# Designing a minibinder for a HEAT repeat protein

The target is a HEAT repeat domain-containing protein from the Bacteroidota/Chlorobiota group.

Target sequence: MSIPVAPAAAQGSSPDQVIRADHKTDSRVAPDKDPEVIETLDEQLVSLLESGTSDQQSDAMKVIINLRRQRPEAYSFTSCIPSLVQIYRSDREEGERLLALMTLNAIGTARAYEALRQTVENIRSERIRRQTALVLMHTAADESAS

Starting binder sequence: NKYEKEIKENIEKTKELLKIKKKKLKKDGSSKTKKIVDFLEFLLKQLKDIENDDDDDEELLEYFFEQVNTFFEKIEN

Predicted complex (target, then binder):
């Protein structure tokens, strides 16, 4: 009941269940297992974003967005920024690239926005550049006010 | 062109702010001011792209312009 949830990272069946292993047990979470061997949620998400299928990556991004919205104090996900930037700048379908943009915005740290500022100059898609402008306007205004 | 006047006004406002912030950047050299200048140059490009593109969703354009105008109000202070 008070067990840290650390399922195997390779499970990409449902967006809600990929990262939240609230099922009673994964075989890898037996009580006598070393907690340090169980990957953190951050490490599992990074692994999915780096090595997962497109569907697994989309699921991971949706999980990040949902957890950042619901519990921002608990989940920073800054470790995911490099992988998300790679998806954002990639030659993938624009929907996947826009989802990466939205995920970086959900992480919402100065590091995420700086990565976007540095990368957006090389984005050829007008639609993606416009959506990036919407994201960056709030950070530029905040910097001006301070 | 329902948005032609607003686009041109936003382009002119962006150019005005860019001139002001570039002058401030020359005086203080701060990284904050440089980031604002870089964003304004980027925003200007986006506004010019919208001016040349007839294929945008009207609701998304109205939202974009609301955000641009809010941004202008915030950085003028």

All the complexes here are computer models, and every binding outcome is predicted from them rather than measured.

## Variant 1: L43I

Q: Leu43, in the binder's helix 2, grazes target Met137. Is L43I worth synthesizing for tighter binding?

A: No, it is predicted to bind far worse than the starting design, which remains the baseline. No reliable pose emerges. Isoleucine branches next to the backbone and may fit the helix poorly, but so light a contact does not explain the loss.

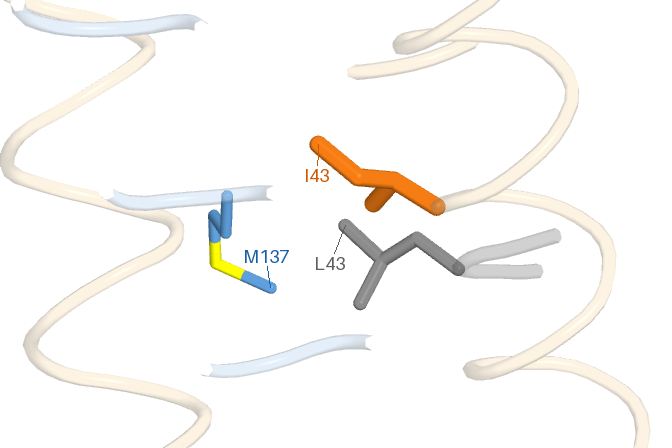
L43I beside target Met137, with the old side chain gray, the new one orange and target residues blue. In every panel, a dashed line is a polar contact in that particular model; a bond that most other predictions lack is treated as absent in the text.

## Variant 2: F39T/L43M

Q: In binder helix 2, Phe39 rests on target Leu136, Met137 and Ala140, while Leu43 brushes Met137. How does F39T/L43M change predicted binding?

A: It erodes it severely, and the model cannot place the binder with confidence. Small, polar threonine probably leaves the hydrophobic patch uncovered, though either replacement could be responsible.

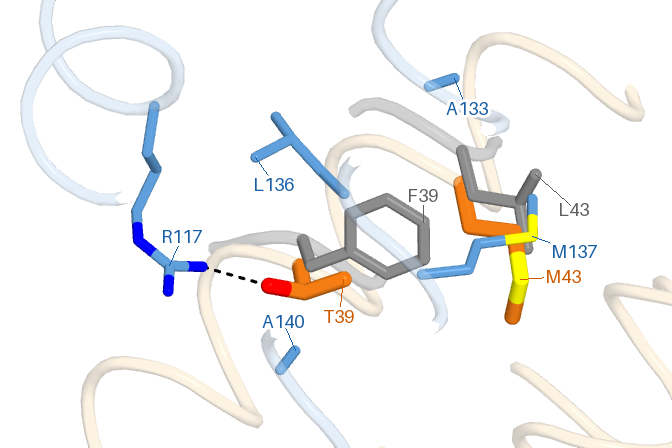
F39T/L43M with target Arg117, Ala133, Leu136, Met137 and Ala140.

## Variant 3: F39Y

Q: Would F39Y, at the same binder ring over target Leu136, Met137 and Ala140, hurt the modelled grip?

A: Yes, it is expected to weaken it greatly, leaving no dependable pose. Tyrosine adds only a hydroxyl, which suggests that this nonpolar site has no room or partner for one.

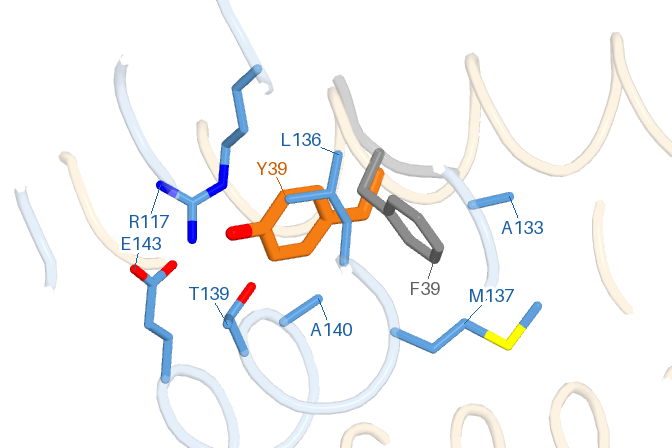
F39Y laid onto the earlier design's pose, near target Arg117, Ala133, Leu136, Met137, Thr139, Ala140 and Glu143.

## Variant 4: D49E

Q: Asp49, in binder helix 2, lies against the like-charged target Glu126. Does D49E give the target a stronger predicted partner?

A: Yes, a stronger one, and it becomes the baseline. Glu49 is still near Glu126 but forms a salt bridge with target Arg129. The extra methylene probably lets the acid reach that positive charge.

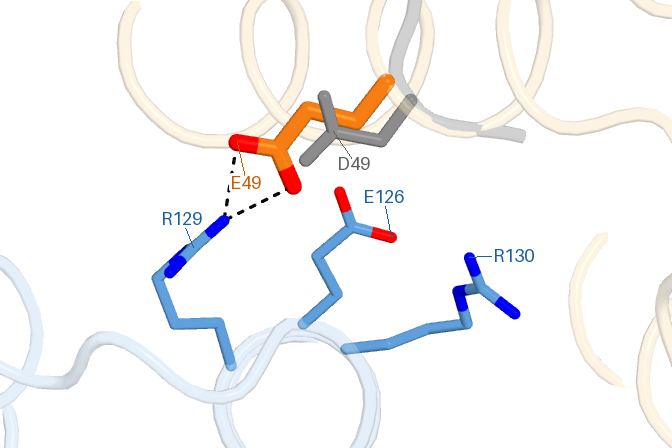
D49E with target Glu126, Arg129 and Arg130.

## Variant 5: E49Y

Q: Binder Glu49 pairs with target Arg129 and sits close to Glu126. Does E49Y improve recognition of the target?

A: No, predicted recognition worsens, so Glu49 stays. Tyr49 only skims those target residues, and binder Ile75 loses touch with target Ser144. The salt bridge seems to be worth more than relief from the nearby negative charge.

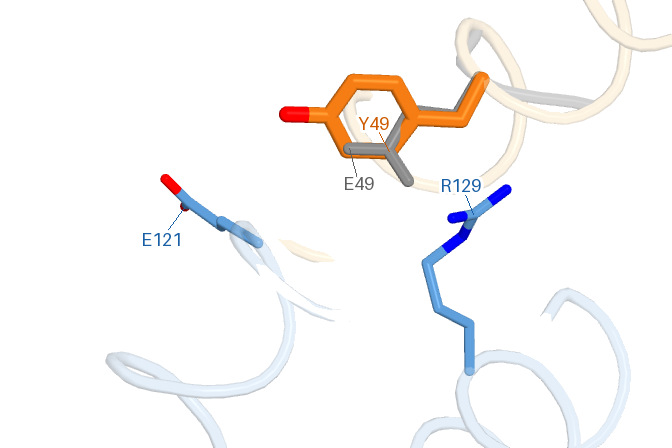
E49Y near target Glu121 and Arg129, with the old binder laid onto the new pose.

## Variant 6: F42Y/I50Y

Q: In binder helix 2, Phe42 contacts target Val120, Arg129 and Ala133, and Ile50 leans on target Arg130. Would you expect F42Y/I50Y to destabilise the complex?

A: Yes, it is likely to be badly destabilised, and no convincing pose is found. Both replacements add bulk and a polar group, which may crowd the interface, but their effects cannot be separated here.

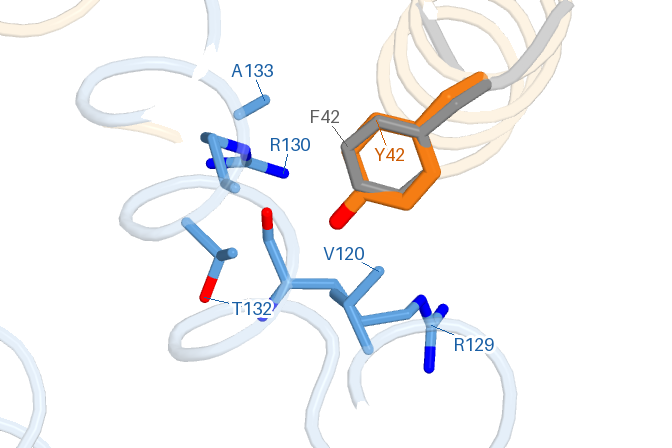
F42Y laid onto the earlier design's pose, among target Val120, Arg129, Arg130, Thr132 and Ala133.

## Variant 7: F39L/E49K

Q: Binder Phe39 covers target Ala133, Leu136, Met137 and Ala140, and binder Glu49 pairs with target Arg129. Is F39L/E49K worth making for tighter binding?

A: No, it is computed to bind far worse. Leu39 reaches only Leu136 and Met137, while Lys49 puts a positive charge against Arg129. Binder Gln46 gains contact with Arg129, but binder Ile36 leaves target Ser144 and binder Phe71 leaves target Ala140 and Ala141. Thinner packing and charge reversal may both contribute.

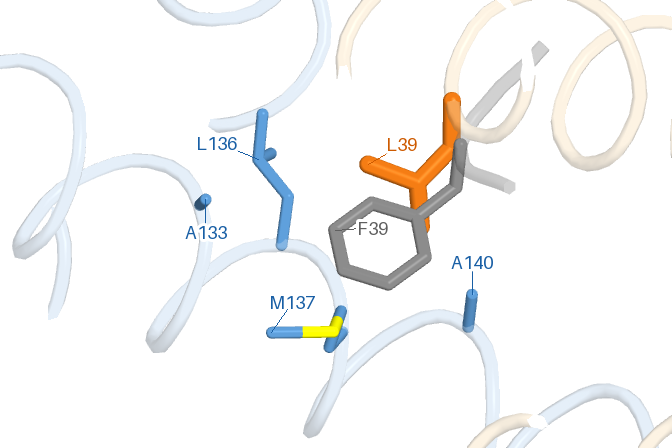
F39L with target Ala133, Leu136, Met137 and Ala140.

## Variant 8: F64L

Q: Phe64, in binder helix 3, lies across target Arg130, Leu134 and Met137. What does F64L do to predicted binding?

A: It cuts it sharply, and the binder's placement becomes uncertain. Leucine is also hydrophobic, so the site probably needs the breadth of a flat ring.

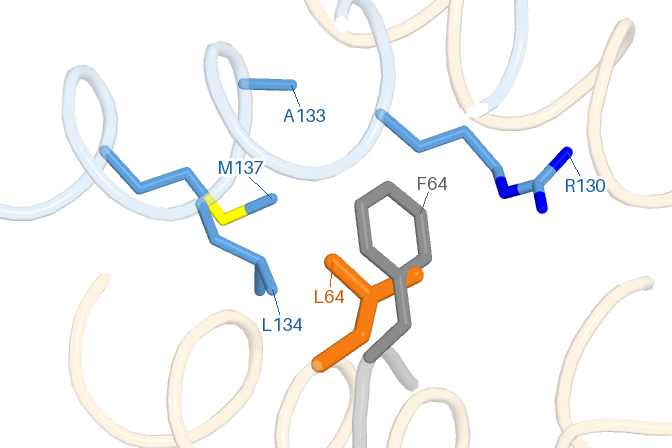
F64L with target Arg130, Ala133, Leu134 and Met137.

## Variant 9: Q67P/F71Y

Q: In binder helix 3, Gln67 touches target Leu134, and Phe71 sits on target Met137, Ala140 and Ala141. Would Q67P/F71Y hurt the modelled grip?

A: Yes, it is predicted to be far weaker, with no trustworthy pose. Proline cannot donate a helical backbone hydrogen bond, and tyrosine brings a hydroxyl to a nonpolar patch. Either could account for the result.

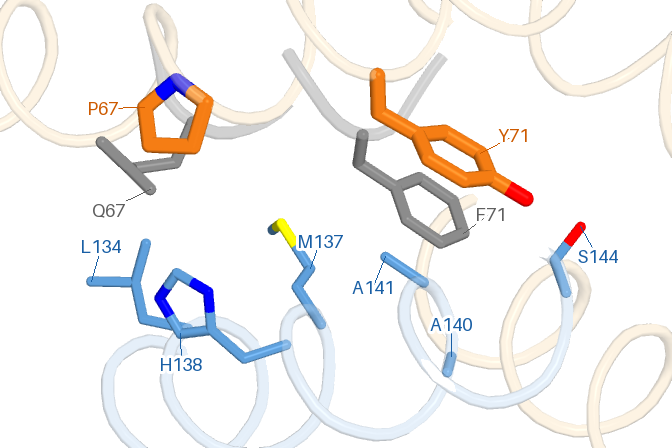
Q67P/F71Y laid onto the earlier design's pose, with target Leu134, Met137, His138, Ala140, Ala141 and Ser144.

## Variant 10: K35R/F64Y

Q: Lys35, in binder helix 2, forms a salt bridge with target Glu143 near the like-charged Arg117. Binder Phe64 contacts target Arg130, Leu134 and Met137. Does K35R/F64Y make a stronger predicted partner?

A: No, a weaker one. Arg35 keeps the bridge and lies against Glu143, still near Arg117. Tyr64 keeps the ring's contacts and adds target Ala133, while binder Phe42 slips off target Arg129. These changes do not clearly explain the decline or single out either replacement.

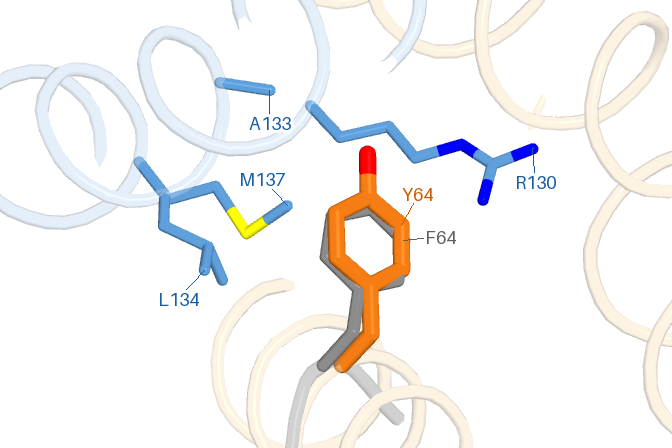
F64Y with target Arg130, Ala133, Leu134 and Met137.

## Variant 11: Q67K

Q: Gln67, in binder helix 3, rests against target Leu134. Does Q67K improve recognition?

A: Yes, predicted recognition improves, and Lys67 joins Glu49 in the baseline. Lysine keeps the Leu134 contact, presumably through its long hydrocarbon stem. Elsewhere, binder Lys45 forms a salt bridge with target Glu121, and binder Phe64 reaches target Ala133. The benefit may be indirect, since position 67 gains no new partner.

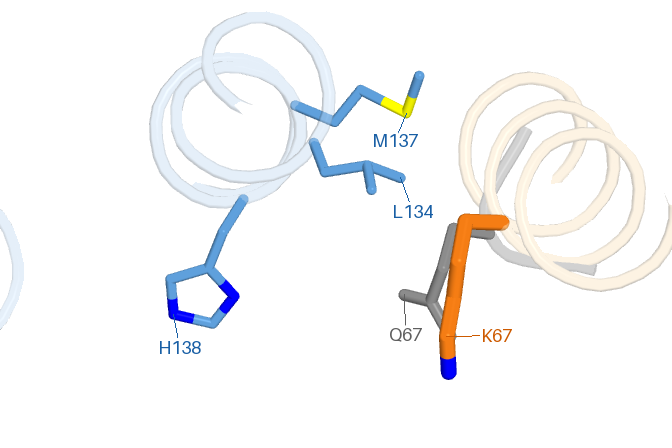
Q67K with target Leu134, Met137 and His138.

## Variant 12: F42Y/Q46M

Q: In binder helix 2, Phe42 contacts target Val120 and Ala133, and Gln46 lies along target Arg129 and hydrogen-bonds to it. Would you expect F42Y/Q46M to destabilise the complex?

A: Yes, the predicted loss of stability is large, and the pose is unresolved. Methionine cannot match glutamine's hydrogen bonding, but the new hydroxyl at position 42 could equally be at fault.

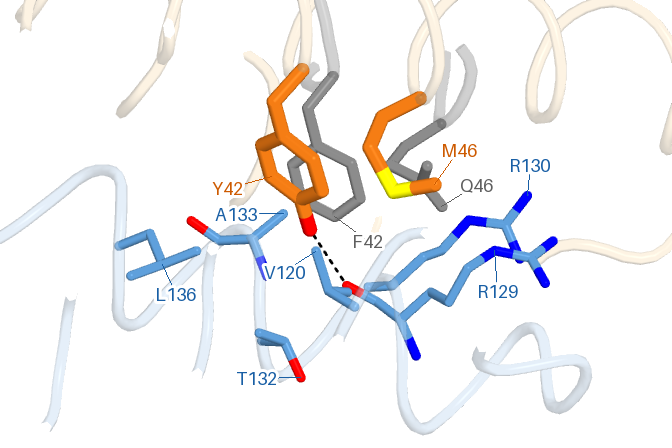
F42Y/Q46M with target Val120, Arg129, Arg130, Thr132, Ala133 and Leu136.

## Variant 13: F71P

Q: Phe71, in binder helix 3, covers target Met137, Ala140 and Ala141. Is F71P worth synthesizing for tighter binding?

A: No, predicted binding is far worse. The binder adopts a different pose, in which Pro71 has no lasting contact with the target. Proline removes the ring and probably distorts the helix too.

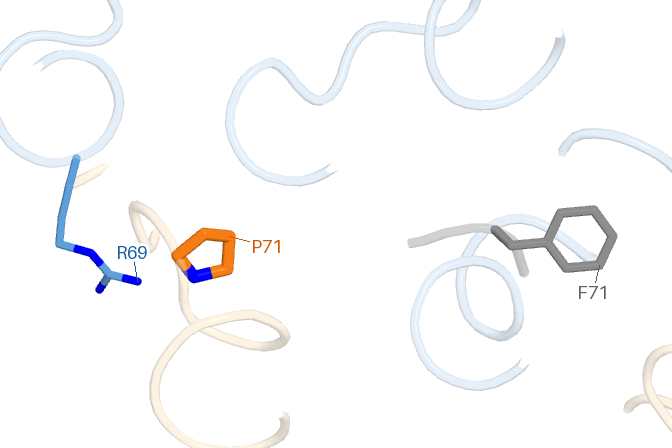
F71P near target Arg69, with the old binder laid onto the new pose.

## Variant 14: F42Y

Q: Binder Phe42 sits against target Val120 and Ala133. How does F42Y on its own change predicted binding?

A: It erodes it greatly. Tyr42 keeps those contacts and hydrogen-bonds to the backbone of target Arg129, but binder Lys45 loses its salt bridge with target Glu121. Accommodating the hydroxyl may cost more than the new bond returns. This replacement could thus be enough to explain variants 6 and 12.

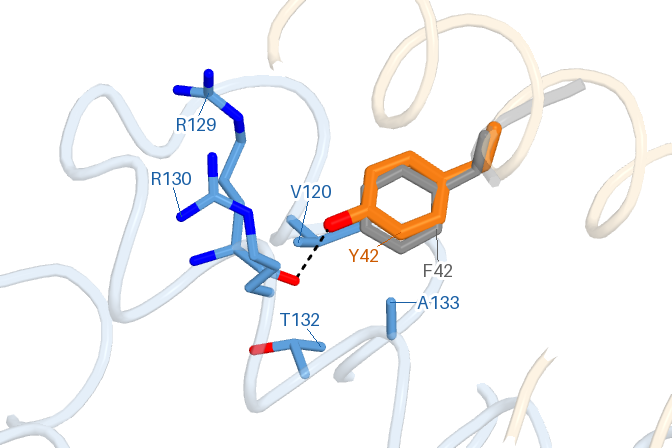
F42Y with target Val120, Arg129, Arg130, Thr132 and Ala133.

## Variant 15: K34L/I36V

Q: In binder helix 2, Lys34 has no persistent target contact, and Ile36 touches target Ser144. Would K34L/I36V hurt the modelled grip?

A: No, it is predicted to improve it, and both replacements enter the baseline. Leu34 stays clear of the target, while Val36 touches target Glu143 as well as Ser144. Binder Lys21 gains a hydrogen bond to Ser144 and binder Ile75 meets target Ala141, though binder Phe64 leaves target Ala133. The smaller valine may let this end settle closer, but leucine could also help from within the binder.

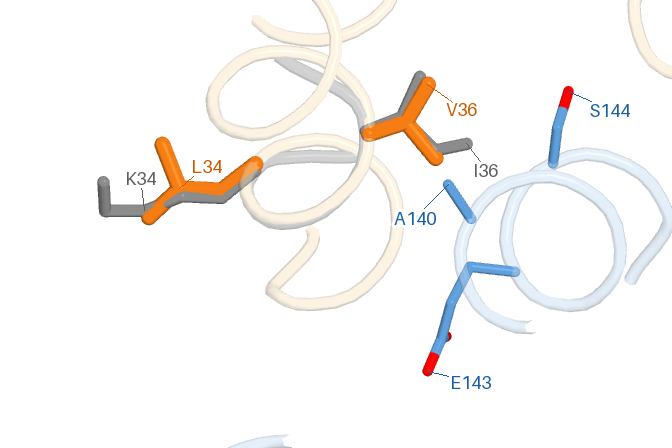
K34L/I36V with target Ala140, Glu143 and Ser144.

## Variant 16: L25Y/L60E

Q: Neither Leu25 in binder helix 1 nor Leu60 in helix 3 makes regular contact with the target. Does L25Y/L60E yield a stronger predicted partner?

A: Yes, a stronger one, which becomes the baseline. Tyr25 remains off the interface, while Glu60 lies against target Arg127 and forms a salt bridge with it. Binder Asp56 now sits near the like-charged target Glu126, and binder Lys32 loses its hydrogen bond to target Ser146. The new charge pair is a plausible reason for the gain, although neither replacement is tested alone.

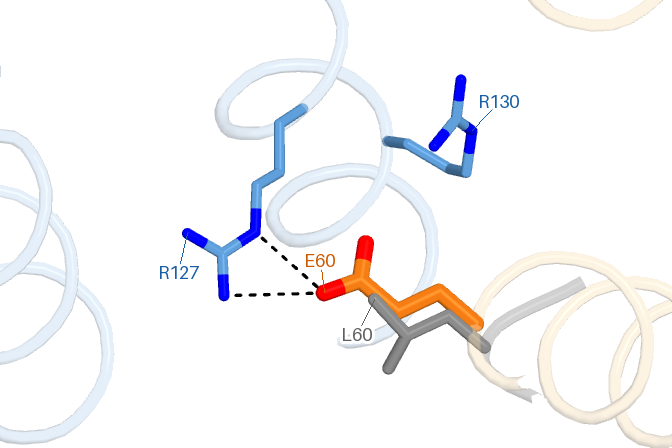
L60E with target Arg127 and Arg130.

## Variant 17: Y63M/F71V

Q: In binder helix 3, Tyr63 rests on target Leu134, and Phe71 on target Met137, Ala140 and Ala141. Does Y63M/F71V improve recognition?

A: No, predicted recognition is much worse, and the baseline stands. Met63 makes no sustained contact, and Val71 reaches only Met137. Binder Ile75 trades its contact with Ala141 for a backbone hydrogen bond to target Ser144, and binder Glu49 no longer presses on target Glu126. Losing both rings probably leaves too much hydrophobic surface uncovered, though each one's share is unknown.

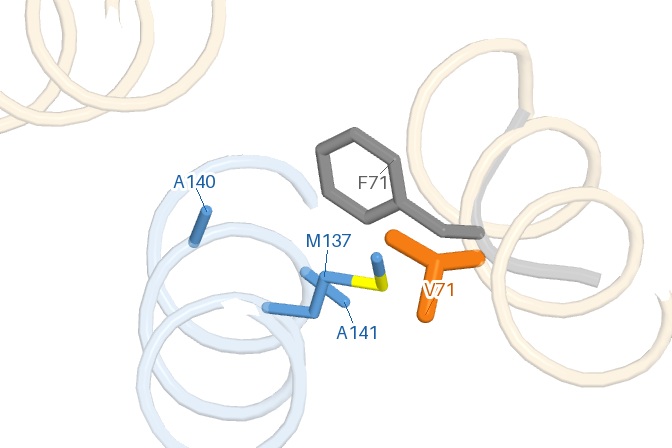
F71V with target Met137, Ala140 and Ala141.

## What this target wants from a binder

The best design overall is variant 16, which carries L25Y/K34L/I36V/D49E/L60E/Q67K. It is predicted to bind far better than the starting design, with a confidently modelled interface.

Final binder sequence: NKYEKEIKENIEKTKELLKIKKKKYKKDGSSKTLKVVDFLEFLLKQLKEIENDDDDDEEELEYFFEKVNTFFEKIEN

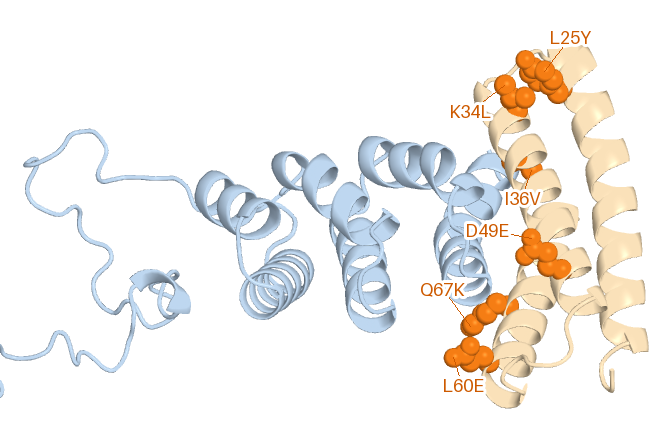
The whole final complex, with the target pale blue, the binder pale orange and side chains that differ from the start as orange spheres.

The predictions favor a hydrophobic centre built from binder helices 2 and 3. Binder Phe39, Phe42, Phe64 and Phe71, supported by Tyr63 and Val68, cover target Val120, Ala133, Leu134, Leu136, Met137, Ala140 and Ala141. Phenylalanine is preferred over every alternative tried at its positions, although some were tested only alongside other replacements.

Around that centre, the predictions favor complementary charges with enough reach. Binder Glu49, Asp56 and Glu60 pair with target Arg129, Arg130 and Arg127, respectively, and binder Lys35 and Lys45 with target Glu143 and Glu121. Binder Gln46 adds a hydrogen bond to Arg129. Lysine suits binder position 67, and the compact Val36, introduced together with Leu34, fits beside target Glu143 and Ser144.

The models argue against adding a hydroxyl at binder position 39 or 42, shrinking the central rings, putting proline in helix 3, giving up the acid at 49, or swapping Leu43 for isoleucine.